# An antibody Fv against a clostridial DGC domain protein

The starting design was an antibody Fv that sat with both chains on a DGC domain protein from Clostridia, covering two helical stretches and the loops beside them.

Target sequence: MFENNKSVLCLVTCPGGSNVSLLAYKAATLLEKEGNGKFVRLGGEQFKEKDLKRLADAAKYAKQWVLIEGCIKGCGKKVLDGAGIEVDKHFLVTSLGIERENKIDYTDEELEQVLTAIKAMLD

Starting design: VH: EVQLVQSGAEVKKPGSSVKVSCKASGGTFDSLVTSWVRQAPGQGLEWMGGIIRVLDKTNYAQKFQGRVTITADESTSTAYMELSSLRSEDTAVYYCARLDSDQESVMIWGQGTLVTVSS VL: NFMLTQPHSVSESPGKTVTISCTRSSGSISKNNIYWYQQRPGSAPTTVIYRNDDRPSGVPDRFSGSIDSSSNSASLTISGLKTEDEADYYCQSITLLSVIWVFGGGTKLTVL

Co-folded model of the target and the binder:
Amino acid sequence: MFENNKSVLCLVTCPGGSNVSLLAYKAATLLEKEGNGKFVRLGGEQFKEKDLKRLADAAKYAKQWVLIEGCIKGCGKKVLDGAGIEVDKHFLVTSLGIERENKIDYTDEELEQVLTAIKAMLD
Amino acid sequence: EVQLVQSGAEVKKPGSSVKVSCKASGGTFDSLVTSWVRQAPGQGLEWMGGIIRVLDKTNYAQKFQGRVTITADESTSTAYMELSSLRSEDTAVYYCARLDSDQESVMIWGQGTLVTVSS
Amino acid sequence: NFMLTQPHSVSESPGKTVTISCTRSSGSISKNNIYWYQQRPGSAPTTVIYRNDDRPSGVPDRFSGSIDSSSNSASLTISGLKTEDEADYYCQSITLLSVIWVFGGGTKLTVL
């Protein structure tokens, strides 16, 4: 018997206060609930001891790293680079034409659009 | 304001060992990564090794493997570097550097410790 | 596993702009964060750029960092050169999980 299906996708976001960062966070949460990966939660731009522990633990089983950010100004790439984790796929919510705004709200239609796009990128 | 204060200069004979300390003081600096770097007279910066206490990980540059030991004491916020089997070529300024584990990830450097190895 | 190569020296006149390169020998320069340090004679190094292009508080905005994937290099750019900028400059690649830190060989900047 050959071992298969051991590939674990680790999903990472960098939390923020914009609509697009909230969409990224919610999308990562739903993808994890649907079994499409393990969401490794970071506490924000401030890279803390517990964030390093979370990344180190996930690195033991991660086969692929997927970074989901609201826009190009997100902190996630620098956090992962600092840890020495190579990002395999990088998705920006603004790449779908969703404008970044300083609000904590988004529509179900926007979220579905983001989820659909991420799933397409993963395959 | 966080500062790294290193132990004083030392004069050592070939074949002996030296242990340099690096104490963090001021602020609530929770650096988890301490690195040791040396600089021989007129030369560039040379990484010796580093320690991440929270991960129980220590790594040494190949050149110093077997001669260097890096440790940390969290109760005193002090890191140590011990270099054994000293040679005249080990004459250098030894720096500790700590990567801030918080919002800026800025490298903070100690003042340096001159170690002179001579007969 | 990789080296960072810097020019051994660069020079330029006051008021002008200089760029110091830092080229990675294998693997992508974009894989890890790049730091830049200034070291004046007789002093410990100080950080002038962290995480590729961020400046610590107190560092003038005439210091900037950049990454160029096509040349597999990082650059420190100093505009409006002043005589006090005369120093040695080192780049560094930092990897936390493996505790591997790689320094460039250093560049002596002379302001003529």

All structures and effects on binding described here were computed, and none has been tested by experiment. Numbering runs sequentially along each chain rather than by an antibody scheme. Antibody residues are marked heavy or light, and unmarked residues belong to the target.

The heavy chain addressed the stretch from Q46 to A56. Heavy R53 made a salt bridge with E49, heavy L32 and heavy V54 lay against that same glutamate, heavy L55 rested on A56, and heavy Q103 met Q46. The light chain took the stretch from K77 to I85. Light S30, light N33 and light R51 made hydrogen bonds at K77 or K78, while light D53 and light D54 paired with the charge of K78. Light L96 and light L97, in CDR-L3, spanned both stretches. Each mutant was made from the current lead, initially this design, and compared with it.

## The CDR-H2 edge and the tip of CDR-L3

The first mutant, heavy L55V, scored level with the starting design and was not kept. The leucine had rested against A56, whereas the shorter valine only grazed it. Next door, heavy V54 picked up a contact with L52, so one small hydrophobic contact may have made up for another.

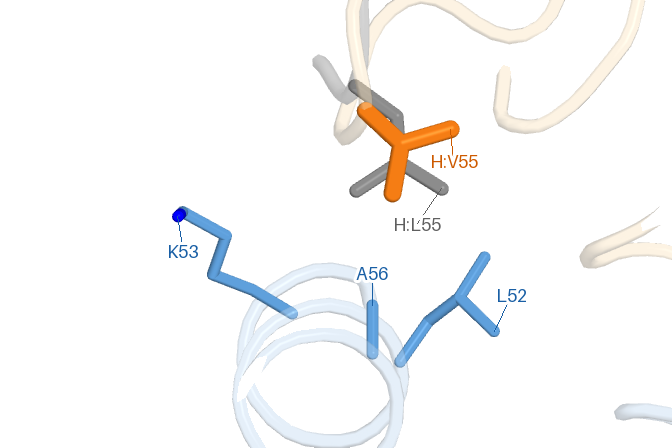
Heavy L55V beside target L52, K53 and A56, with the old side chain in gray, the new one in orange and the target's residues in blue. Dashes in these pictures mark polar contacts in a single prediction; the text follows the consensus of the predictions, so the two can differ.

Combining heavy L32N, light R51Y and light L96W gave a mutant that scored far below the current lead. Heavy L32 had leaned on E49, and light R51 had lain along K78 with a backbone hydrogen bond to it. Light L96 had nestled among F47, L52 and G82, bonding main chain to main chain with G82. The mutant could not be placed reliably on the target, so its contacts were unknown. Lost hydrophobic surface or the bulk of the new aromatic rings could have been responsible, but no single replacement could be blamed.

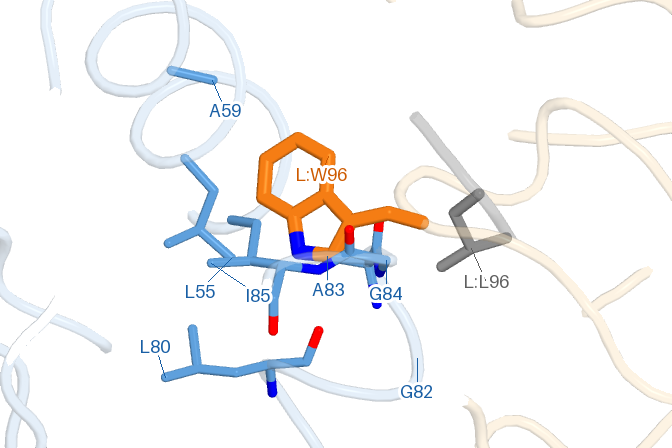
Light L96W, superimposed on the earlier design's pose, with target L55, A59, L80 and G82 to I85.

On its own, light L96N also scored far below the current lead. Asparagine is close to leucine in size, but it offered a polar amide to the nonpolar surface of F47, L52 and G82. No dependable model of the complex emerged. The likely lesson was that this site needed hydrophobic character, since burying an amide without hydrogen-bonding partners is costly.

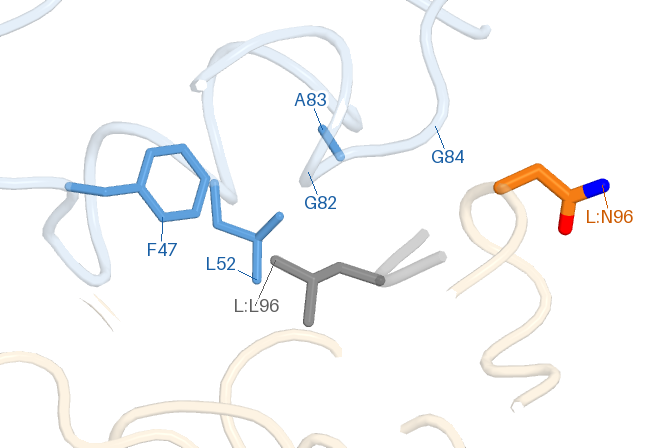
Light L96N, overlaid on the earlier design's pose, with target F47, L52, G82, A83 and G84.

## Along the two target helices

Light N33D, in CDR-L1, came in far below the current lead. The asparagine had hydrogen bonded to the backbone of K78 while lying against D81. Aspartate has nearly the same shape, but it cannot donate a hydrogen bond to a backbone carbonyl, and it would bring a negative charge next to D81. That explanation rested on the old contacts, because the mutant's position on the target was uncertain.

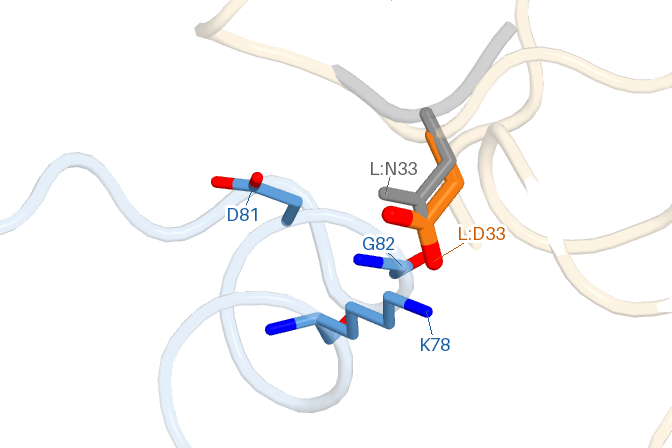
Light N33D with target K78, D81 and G82.

With heavy I52Y, the design scored below the current lead. This CDR-H2 isoleucine had made only glancing contact with the target's L52, and the tyrosine mutant gave no trustworthy arrangement to inspect. So faint a contact explained little, although the larger ring may simply have lacked room.

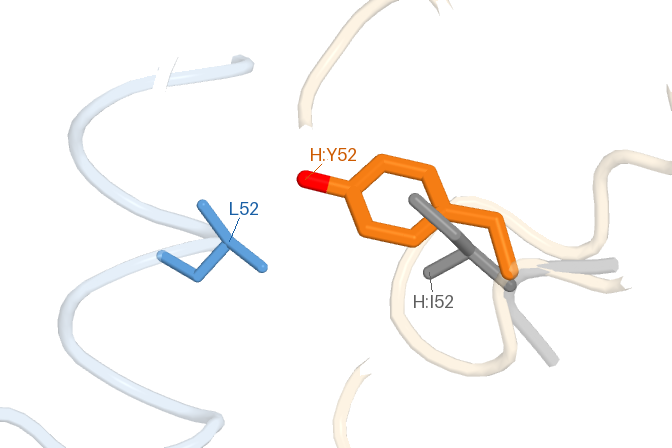
Heavy I52Y beside target L52.

Heavy V54H, in the same loop, scored below the current lead as well. Valine had sat against both E49 and K53. Histidine stayed against E49 and added a hydrogen bond to it, but lost the contact with K53. A hydrogen bond that competes with water may be worth little, and here it apparently did not repay the loss of a compact nonpolar side chain.

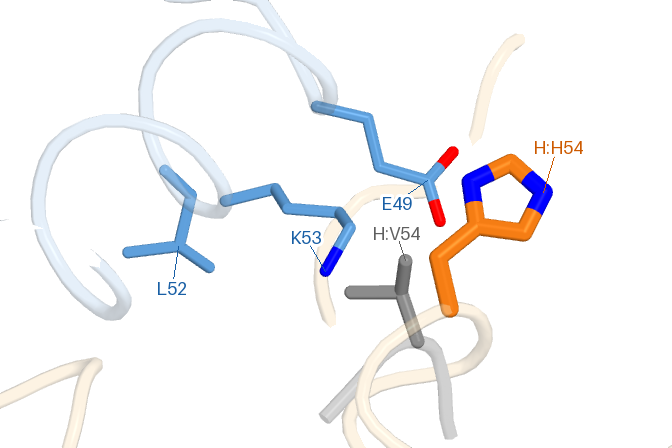
Heavy V54H with target E49, L52 and K53.

## The light-chain loops from K78 to G84

The mutant carrying light L96D fell far below the current lead. It had no reliable placement, but in the old arrangement a carboxylate would have occupied the leucine's place against F47, L52 and G82. Stripping water from a charge is harder still than from an amide. Together with the asparagine mutant, this suggested that nonpolar packing at light L96 was central to the interface.

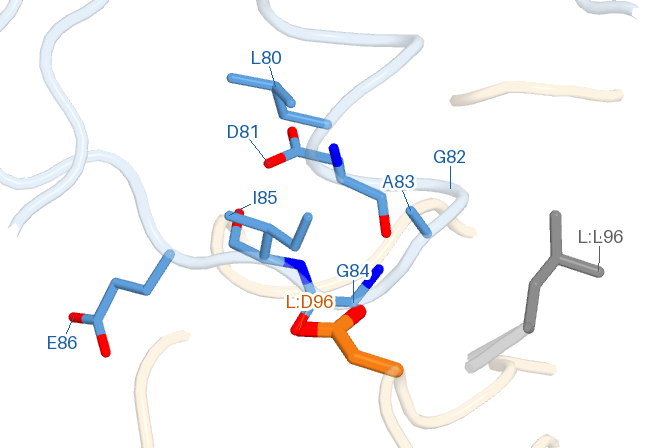
Light L96D, set onto the earlier design's pose, with target L80 through E86.

Light D54I, in CDR-L2, scored far below the current lead. The aspartate had formed a salt bridge with K78, which isoleucine cannot do, and the modeling did not settle on a convincing complex. Light D53 was still present but evidently did not suffice. The lysine seemed to prefer both acids, though an isoleucine might also have disturbed the loop itself.

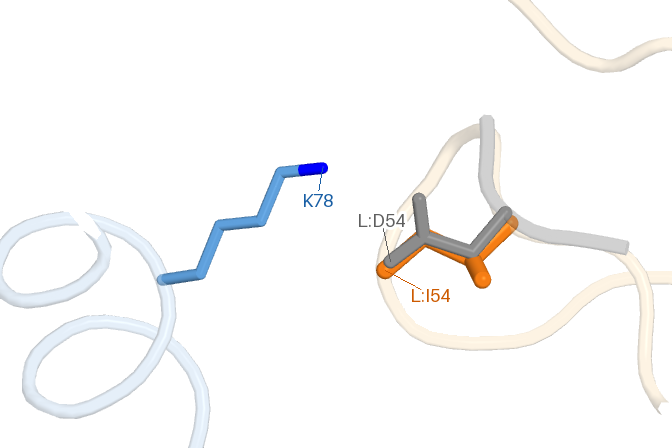
Light D54I beside target K78.

Light N32Q scored above the starting design and became the current lead. The asparagine had brushed D81 and G84, and the glutamine, one methylene longer, brushed only D81. The other changes were in CDR-L3, where light T95 came to rest on G84 and light L96 lost its packing against G82. The glutamine's own contacts did not explain the gain, which may have come from a small resettling of the neighboring loop.

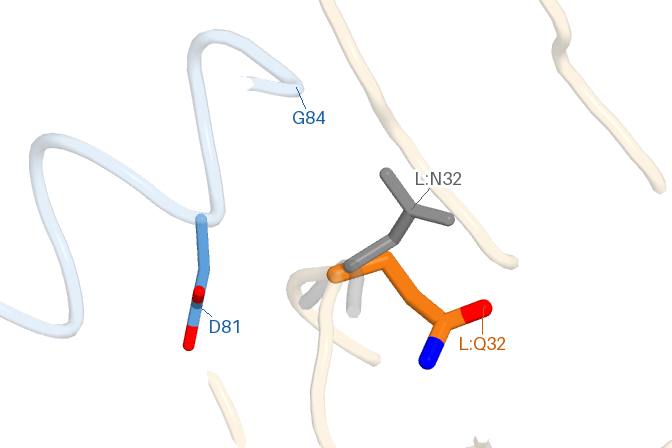
Light N32Q with target D81 and G84.

## CDR-H3 at K48 and the light chain near G82

On the new background, heavy D102T scored about even with the current lead and was set aside. In the lead, this CDR-H3 aspartate formed a salt bridge with K48. Threonine gave that up and merely skimmed F47. In contrast to the pairing of light D54 with K78, this salt bridge appeared to add little to predicted binding.

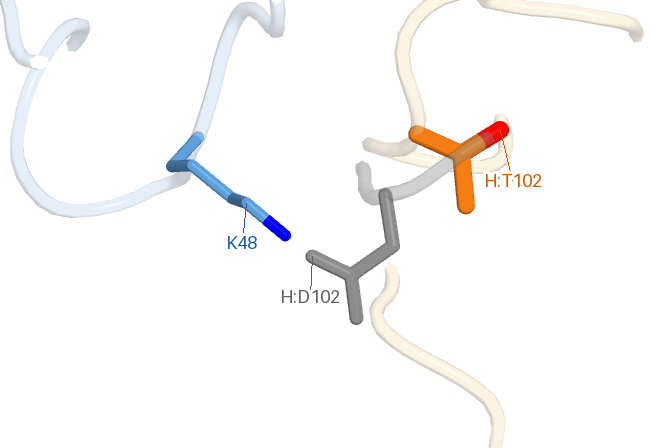
Heavy D102T beside target K48.

Light S98M put the design below the current lead. The serine had been just within reach of A83, and methionine found no lasting contact with the target. The contacts offered little explanation, but a small polar residue may have better suited the turn that presented light L96 and light L97.

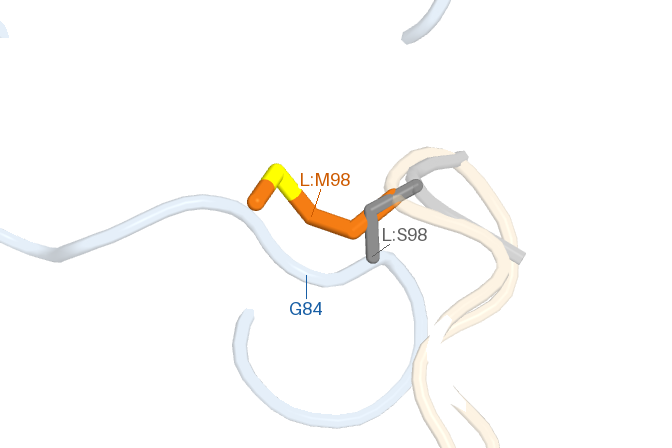
Light S98M with target G84.

Heavy D102G scored neither clearly above nor below the current lead, which therefore kept its aspartate. The salt bridge to K48 disappeared again, leaving only a faint touch between the glycine and Q46. Since both threonine and the removal of the side chain were tolerated, the position seemed to depend little on its charge.

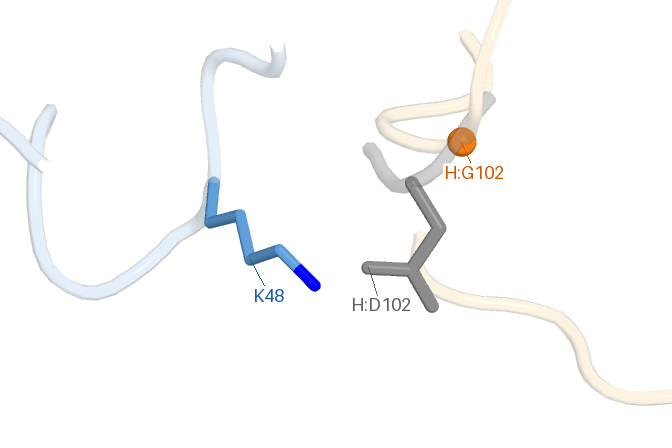
Heavy D102G beside target K48.

Light N33D was tried again, now alongside light Q32, and again scored far below the current lead. Here the asparagine had bonded to the K78 backbone and lain against D81 and G82. This time the mutant could be inspected: aspartate kept the packing, but its hydrogen bond went to the G82 backbone and its charge sat close to that of D81. This supported the earlier inference that repulsion and the lost bond to K78 outweighed the similarity in shape.

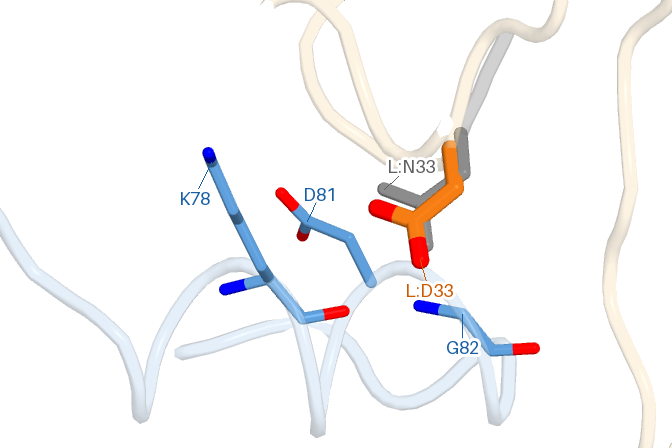
Light N33D in the light Q32 background, with target K78, D81 and G82.

## The E45 to E49 segment and the light-chain loops

Heavy S105N scored above the current lead and took its place. Serine had scarcely reached F47. The longer asparagine lay against Q46 and F47, made a backbone hydrogen bond with Q46, and bonded to the main chain of F47. In CDR-H1, heavy D30 also gained contact with E49, and heavy L32 with K48. The amide appeared to have the reach and chemistry to engage this target loop, perhaps drawing the heavy chain closer as it did so.

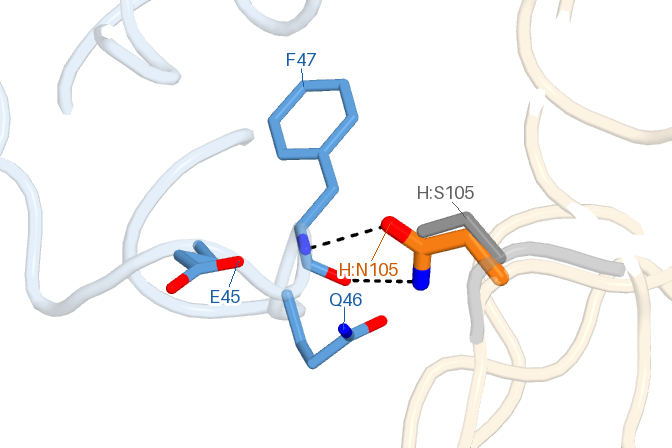
Heavy S105N with target E45, Q46 and F47.

A mutant with light N33E, light T95R and light L97M landed far below the current lead. Light N33 had held the K78 backbone and touched G82, and light T95 had rested on G84. Light L97 had fitted among L52, A56, A83 and I85, with a main-chain hydrogen bond to A83. No credible complex was obtained for comparison. Glutamate may have repeated the trouble seen with aspartate near D81, but a long charged arginine or a more flexible methionine could also have hurt, and their effects could not be separated.

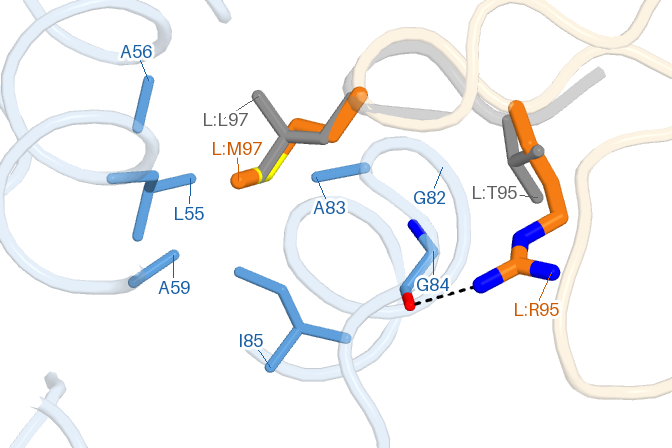
Light L97M and light T95R with target L55, A56, A59 and G82 to I85.

Heavy N105D scored below the current lead. Aspartate still lay against F47, but the packing on Q46 and the hydrogen bonds to Q46 and F47 were gone. As at light N33, an acid was a poor substitute for an amide near the target's backbone, probably because it lacked the amide's hydrogen-bond donor.

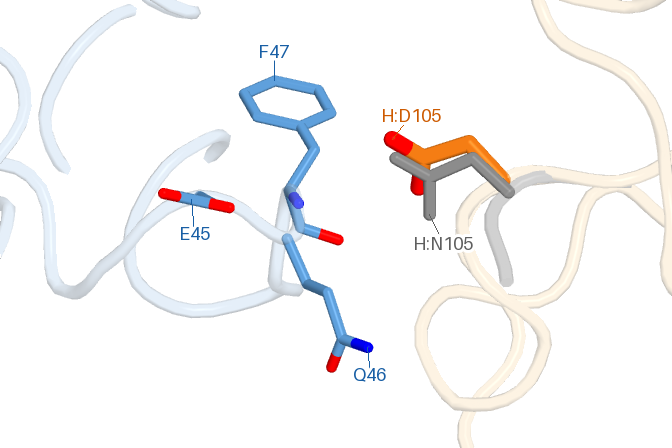
Heavy N105D with target E45, Q46 and F47.

Heavy D30S, light Q32L and light W101E together scored above the current lead, and all three were kept. Heavy D30 had pressed a negative charge against E49, and serine replaced that encounter with a hydrogen bond. Light L32 only grazed D81, as the glutamine had, and neither light W101 nor light E101 held a steady contact with the target.

Elsewhere, heavy L32 shifted from E49 to L52, heavy S101 met K48, and light R51 settled against K78. Heavy V54 left E49, and light N33 left G82. Relief of the repulsion at E49 was the most obvious chemical reason for the gain, but no mutant isolated it, so the credit belonged to the combination.

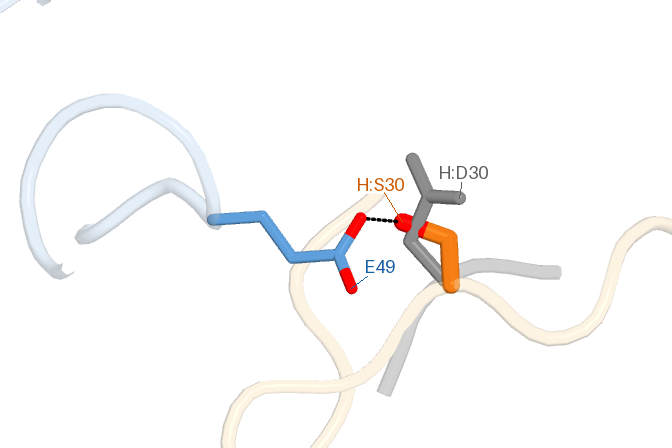
Heavy D30S beside target E49.

## The whole interface

This last mutant was the best design overall and scored far above the start, with a confidently predicted interface. It differed from the start by heavy D30S, heavy S105N, light N32L (by way of glutamine) and light W101E.

Final design: VH: EVQLVQSGAEVKKPGSSVKVSCKASGGTFSSLVTSWVRQAPGQGLEWMGGIIRVLDKTNYAQKFQGRVTITADESTSTAYMELSSLRSEDTAVYYCARLDSDQENVMIWGQGTLVTVSS VL: NFMLTQPHSVSESPGKTVTISCTRSSGSISKLNIYWYQQRPGSAPTTVIYRNDDRPSGVPDRFSGSIDSSSNSASLTISGLKTEDEADYYCQSITLLSVIEVFGGGTKLTVL

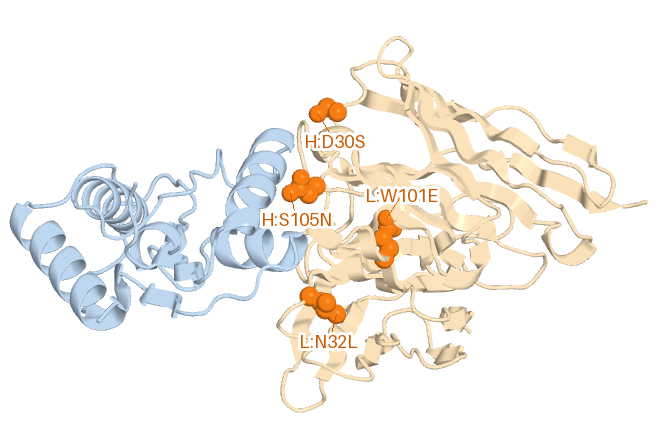
The whole final complex, with the target in pale blue, the antibody in pale orange and the side chains that differ from the start as orange spheres.

The predictions favored a hydrophobic center. Light L96 lay on F47, L52 and G82, and light L97 on L52, A56, A83 and I85, each secured by main-chain hydrogen bonding. Heavy L32, heavy I52 and heavy L55 added aliphatic cover around the target's L52. The evidence was strongest for light L96, since light L97 was never replaced alone.

Around that center, they favored neutral amides facing the target's backbone, with light N33 at K78 and heavy N105 at Q46 and F47. Complementary charges lined the rim: light D53 and light D54 at K78, heavy R53 at E49, and light K31 at E86, though of these only light D54 was tested. A small neutral donor, heavy S30, appeared to suit E49, while heavy D102 could give up its charge at little predicted cost.

The predictions argued against polar or charged replacements for light L96, acids in place of light N33 or heavy N105, and a hydrophobic substitute for light D54. They also disfavored the larger side chains tried at heavy I52, heavy V54 and light S98. In these models, the target wanted leucines on its nonpolar patch, amides along its exposed backbone and acids directed at K78, with negative charge kept away from D81 and probably from E49.